The target is a PilZ domain-containing protein from Nitrospirota.

Target sequence: MKNQRKHERVHVQFRSHFSMKGKMLAGDGDLTDLSPGGCRILSPVQVLVGAEVELCIFPGDSANPILIDGATVRWCRPNEFGLSFTKIRVPVQRQLTDVWRKLAKPA

Starting nanobody sequence: QLQLVESGGGLVQAGGSMRLSCAASRNIRRYEIGWHRQAPGKQRELVAKIVGEFGFYADSVKGRFTISRDNTKNTVYLQMNSLKVEDTAVYYCAAALLQGEEVYWGQGTQVTVSS

Structure prediction before any mutation:
């Protein structure tokens, strides 16, 4: 087929809320990179690689919030961490891909 | 220190509805607020939590329970509809700072669902 599917990350600045799955540990953070399969979060909350989180992304005025049912912490540094999306409902995956596609082709 | 007081529990028949309230002693805007429950002989489980304006729910209560908050009253609500006997438990309100690790717990309110 046509593609080696390489979903480049686009630089964004979205608000987000995240919470450790099944626990009362949460934070908000700036989402600064986005792809259909993952993102980077700027936040002072201490997380561990391999942790499972629930994520809500606020892409702006014209887009509905995006609710990711499950994401895994892939790496972490002080004040930032990277997520891969591991549980997304089909309509939400379409919503996320549409947001990413519009931003990957700026005017 | 944040204090949480639950209210609204009691006895209700299966199929009925009940609303729990969790009043906080200070502004809750920067807190994640959640409801946990513990049935006799079971482990405490997260039922619902609200982060910002969005609720997250355990699978066993999705579509039946709704969490909401009123920041002007420092209060979080759990609306429980279509109650089942299996929902019988002590329900605890819990709060954690969005950027913190400490969790504050209420004393709990009993919900009993009779058949």

Every structure and binding outcome here is computed, and none has been measured.

The first variant changes G to Y at position 52, in the binder's CDR2 (numbering runs sequentially along each chain). Predicted affinity increases relative to the starting design. The start has no reliably modelled binding pose, so there are no earlier contacts to compare, but Y52 rests against target H17. Glycine has no side chain, and an aromatic ring plausibly supplies a surface for the histidine to lie on. This variant becomes the working design.

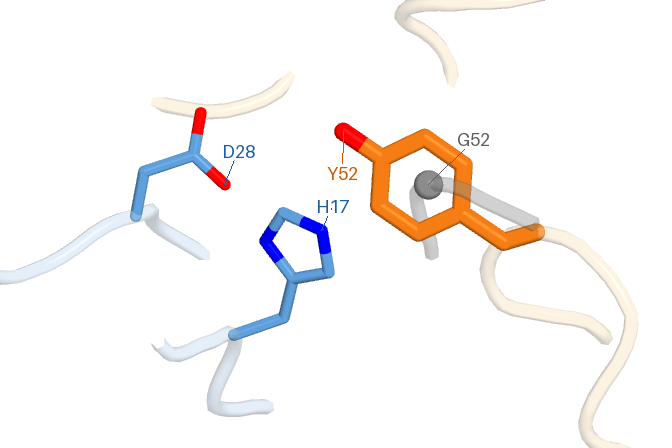
G to Y at position 52, with the old residue in gray, the new side chain in orange and target H17 and D28 in blue. Dashes in these pictures mark polar contacts in a single prediction; the text goes by what most predictions agree on, which may be fewer bonds.

If I to V at position 33 is engineered into CDR1, the target is expected to find the binder an essentially unchanged partner. Both side chains only graze target M24, so trimming a methyl group probably matters little to the interface. The working design keeps I33.

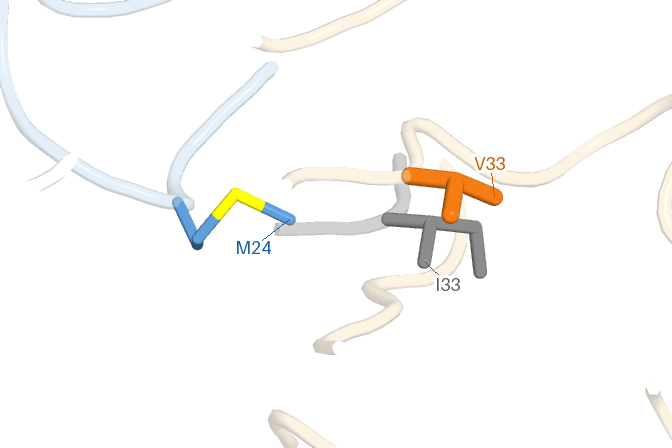
I to V at position 33, beside target M24.

For the variant with L to I at position 98, in CDR3, predicted affinity improves. Leucine lies against target A26, while isoleucine reaches both A26 and G27. Elsewhere, binder E32 gains a hydrogen bond to the backbone of target L25, and binder Y52 meets target D28. The two isomers differ only in where they branch, which suggests that branching near the backbone fits this target strand better. I98 is carried forward.

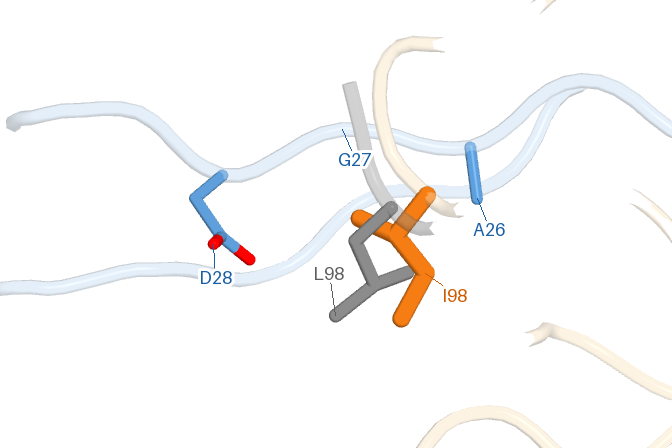
L to I at position 98, with target A26, G27 and D28.

Substituting A to D at position 96, in CDR3, gives what is predicted to be a far worse binder. Both residues press against target M24. Binder V51 picks up target H17, but the bond from binder E32 to the target L25 backbone disappears, as does the packing of binder Y52 on target D28. The likely cost is a carboxylate shedding water beside a methionine that offers its charge nothing in return. A96 stays.

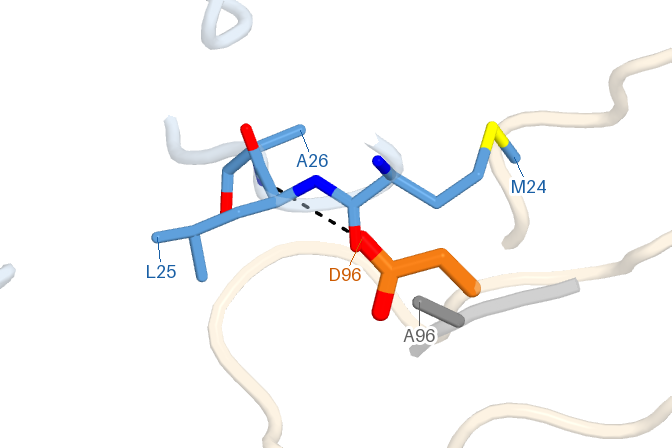
A to D at position 96, with target M24, L25 and A26.

Following K to W at position 49, in CDR2, modelled affinity falls far below that of the working design. The lysine hydrogen-bonds to target S19 and to the backbone of target M20 and K23, and forms a salt bridge with target E54. With tryptophan, the binder can no longer be placed on the target with confidence. A bulky neutral ring presumably cannot replace an ammonium group that donates hydrogen bonds in several directions. K49 is retained.

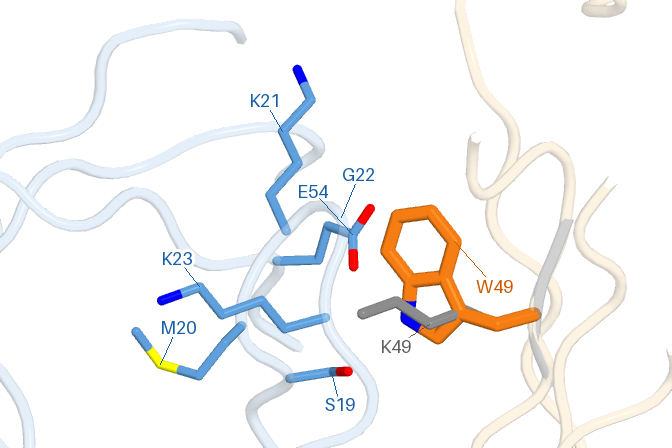
K to W at position 49, laid onto the earlier design's pose, with target S19 through K23 and E54.

With K to L at position 49, the binder is predicted to be a much looser partner. The modelled pose is again uncertain, leaving no new contacts to read. Leucine is far smaller than tryptophan, so bulk alone is an unlikely explanation. What the two variants share is the loss of lysine's charged tip and its bonds to the target. The substitution is set aside.

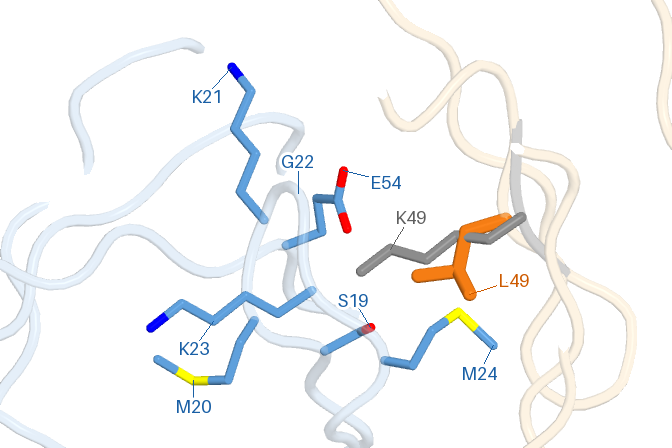
K to L at position 49, overlaid on the earlier design's pose, with target S19 through M24 and E54.

For the variant with E to Y at position 32, in CDR1, computed affinity declines. Glutamate hydrogen-bonds to target S19 and the L25 backbone while touching M24 and A26. Tyrosine lies along target M24, L25 and A26 and bonds to their backbone, but gives up S19. Binder Y52 also loses its packing on target D28, and binder I98 leaves target A26. The large ring may be making its own contacts at its neighbours' expense. The working design is unchanged.

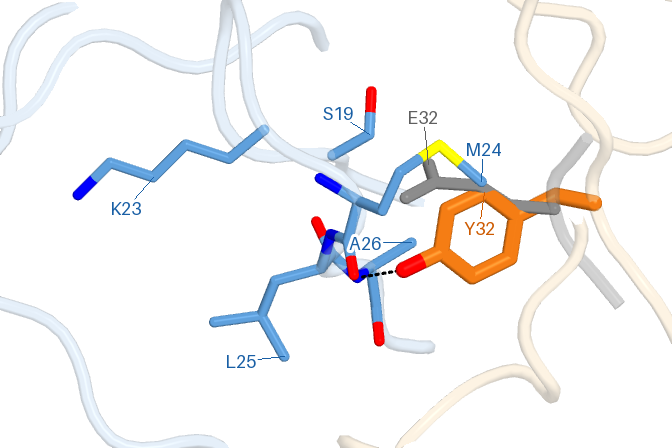
E to Y at position 32, with target S19 and K23 through A26.

The substitution K to Y at position 49 yields a much worse binder in the prediction. No dependable pose emerges to replace the one in which lysine engages target S19, M20, K23 and E54. Tyrosine can donate a hydrogen bond, but a neutral hydroxyl on a rigid ring seems a poor stand-in for a positive charge on a flexible chain. Lysine stays in place.

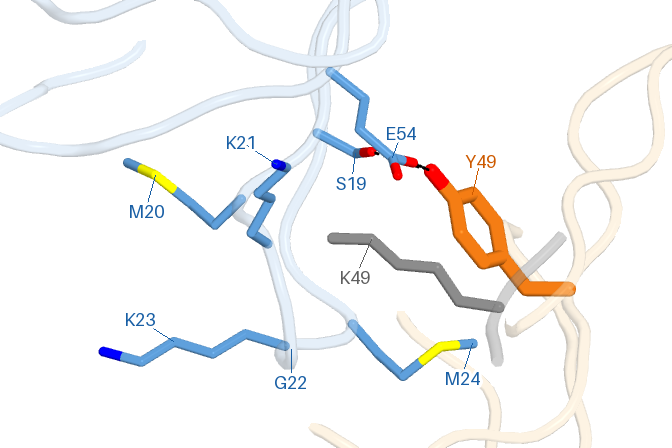
K to Y at position 49, with target S19 through M24 and E54.

After A to N at position 94, in CDR3, predicted affinity decreases. Alanine only brushes target M24, whereas asparagine sits against it. Binder K49 also gains packing with target M24, and binder Q99 with target D28. These added contacts do not explain the decline, although a polar amide may be poorly satisfied next to the methionine. A94 is kept.

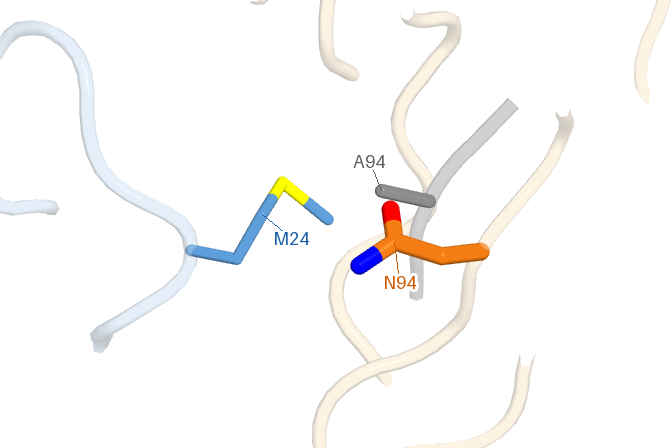
A to N at position 94, beside target M24.

If Q to N at position 99 is built into CDR3, the target is expected to find the binder a tighter partner. Both residues make a main-chain hydrogen bond with the backbone of target A26, rest on G27 and bond to the D28 backbone. Asparagine also contacts target V45, while binder E32 loses its bond to target S19. The shorter amide may sit more snugly against the strand, with less flexibility to give up on binding. N99 joins the working design.

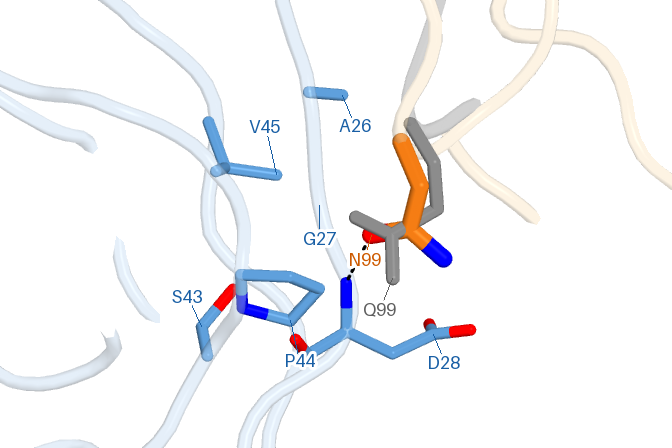
Q to N at position 99, with target A26 through D28 and S43 through V45.

For the variant with E to V at position 32, modelled affinity improves. Glutamate touches target M24 and A26 and bonds to the L25 backbone. Valine keeps only the M24 contact, and binder I98 loses touch with target A26. A shorter list of contacts can therefore accompany a better result. A compact nonpolar residue probably suits the methionine, avoiding both the cost of partly burying glutamate's charge and the bulk of tyrosine. V32 is carried forward.

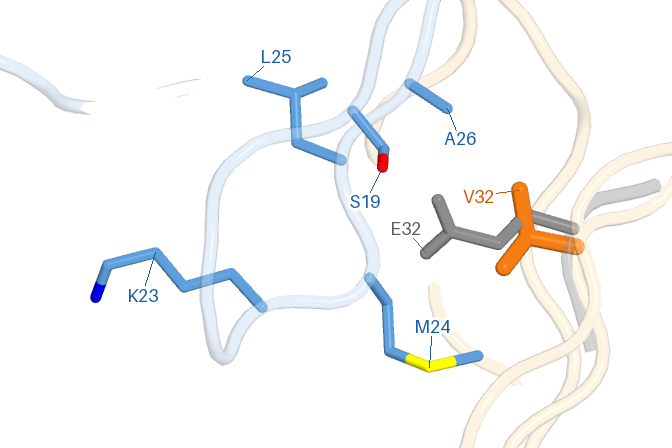
E to V at position 32, with target S19 and K23 through A26.

Changing I to Y at position 98 is predicted to make a worse binder. Isoleucine in the working design lies on target G27, and tyrosine contacts target A26 instead. Binder F54 parts from target H17, and binder N99 loses a hydrogen bond to target D28. Glycine leaves the target backbone open to close approach, and a large ring may fit there less well, unsettling other contacts. I98 remains.

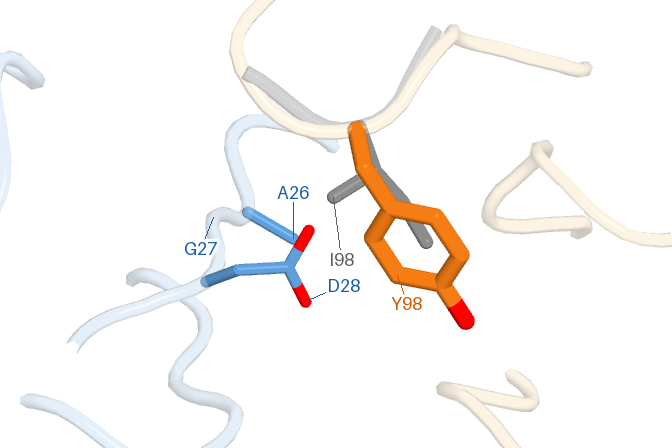
I to Y at position 98, with target A26, G27 and D28.

Following Y to P at position 52, computed affinity decreases relative to the working design. Tyrosine at this stage both leans on target H17 and hydrogen-bonds to target D28. Proline still touches H17 but has no hydroxyl for the aspartate. Binder V51 gains contact with target S19, while binder F54 loses target H17. The missing bond and proline's constraint on the loop could both contribute. Y52 is retained.

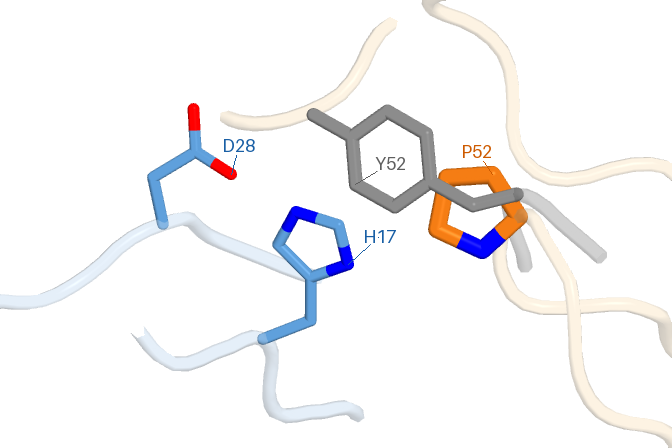
Y to P at position 52, with target H17 and D28.

With G to W at position 100, in CDR3, the binder is expected to be about as tight a partner as before. Like glycine, tryptophan only skims target L25 and A26, and binder N99 loses its packing on target G27. The large ring apparently finds no target surface to bury itself against. The working design keeps G100.

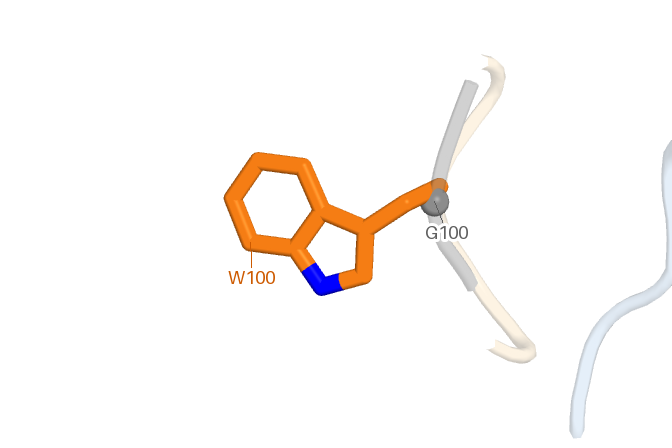
G to W at position 100, with no target residue close enough to be drawn.

For the variant with G to R at position 100, predicted affinity holds steady. Arginine likewise stays at the fringe of target L25 and A26. Binder K62 is no longer close to the like charge of target K87, but binder N99 loses its packing on target G27 and a hydrogen bond to target D28. These shifts may offset each other or simply be minor. The substitution is not adopted.

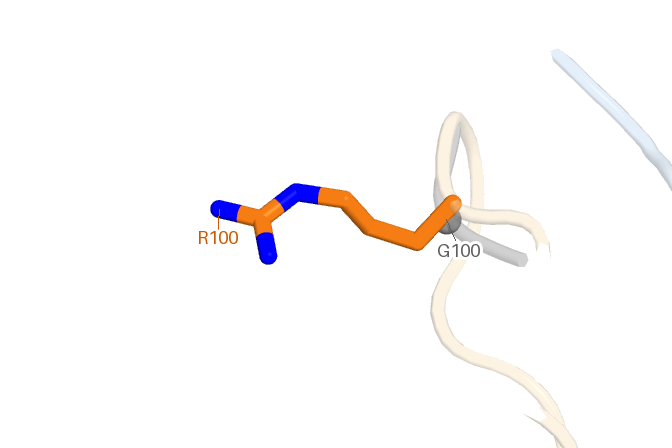
G to R at position 100, with no target residue within drawing range.

The substitution G to Y at position 100 is predicted to be roughly neutral. Contact with target L25 and A26 remains marginal. Binder E101 gains packing with target L25, while binder N99 gives up its target G27 contact and a bond to target D28. Similar results from such different side chains suggest that this position contributes little. G100 stays.

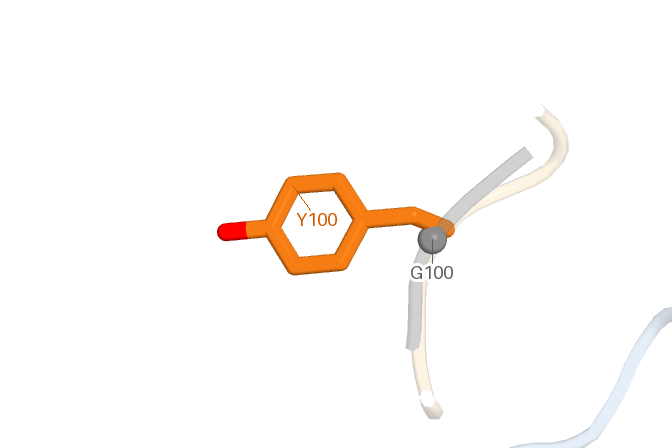
G to Y at position 100, with no target residue near enough to show.

After I to F at position 98, modelled affinity decreases. Phenylalanine trades isoleucine's contact with target G27 for target H17 and A26. Binder Y52 loses its hydrogen bond to target D28, and binder F54 no longer meets target H17. Since tyrosine also fares worse here, the aromatic ring is a likelier cause than the hydroxyl, perhaps because it disturbs how CDR2 sits. The working design keeps I98.

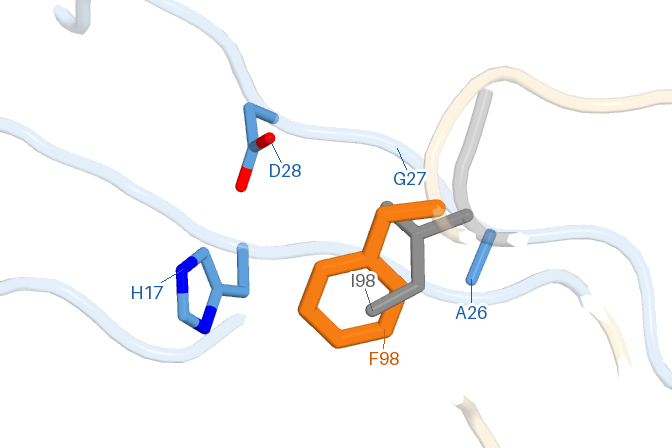
I to F at position 98, with target H17, A26, G27 and D28.

The best design overall combines G to Y at position 52, L to I at position 98, Q to N at position 99 and E to V at position 32. It is predicted to bind far better than the start, and its interface is modelled with confidence.

Final sequence: QLQLVESGGGLVQAGGSMRLSCAASRNIRRYVIGWHRQAPGKQRELVAKIVYEFGFYADSVKGRFTISRDNTKNTVYLQMNSLKVEDTAVYYCAAALINGEEVYWGQGTQVTVSS

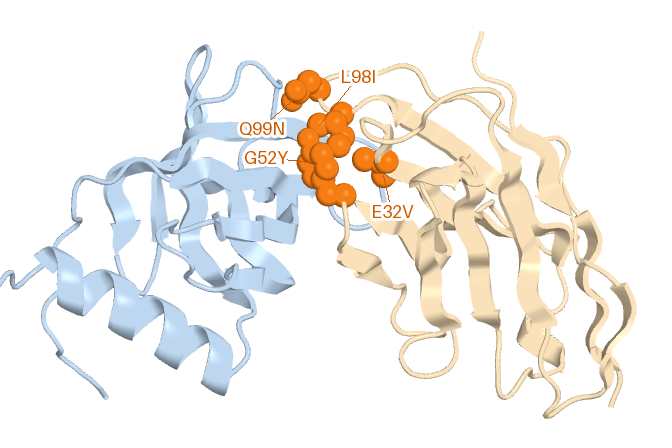
The whole final complex, with the target in pale blue, the binder in pale orange and the side chains that differ from the start as orange spheres.

Against this target, the predictions favor above all a lysine at binder position 49, where it bonds to target S19 and the M20 and K23 backbone and pairs with target E54. The aromatic and aliphatic replacements tried all cost the binder its defined pose. Nearby, the best design presents an aromatic CDR2: Y52 meets target H17 and bonds to D28, binder F54 covers target H17, C56 and P65, and binder F56 lies on target E54 and L67. The two phenylalanines are never varied, so their importance is inferred from contacts alone.

Around target M24, the predictions favor small nonpolar side chains, namely binder V32 and A96, with A94 at the edge. From the binder's framework, H36 also touches that methionine, and L46 rests on target G22 and K23. Along the target strand from A26 to D28, the preference is for compact residues: a branched isoleucine at position 98 and a short amide at position 99, whose backbone pairs with the target's.

The predictions argue against aspartate at 96 or asparagine at 94 beside the methionine, aromatic bulk at 32 or 98, and proline at 52. Valine at 33 and large side chains at 100 are tolerated but bring no predicted gain. At the positions that carry this interface, suitable size and polarity appear to matter more than added contacts.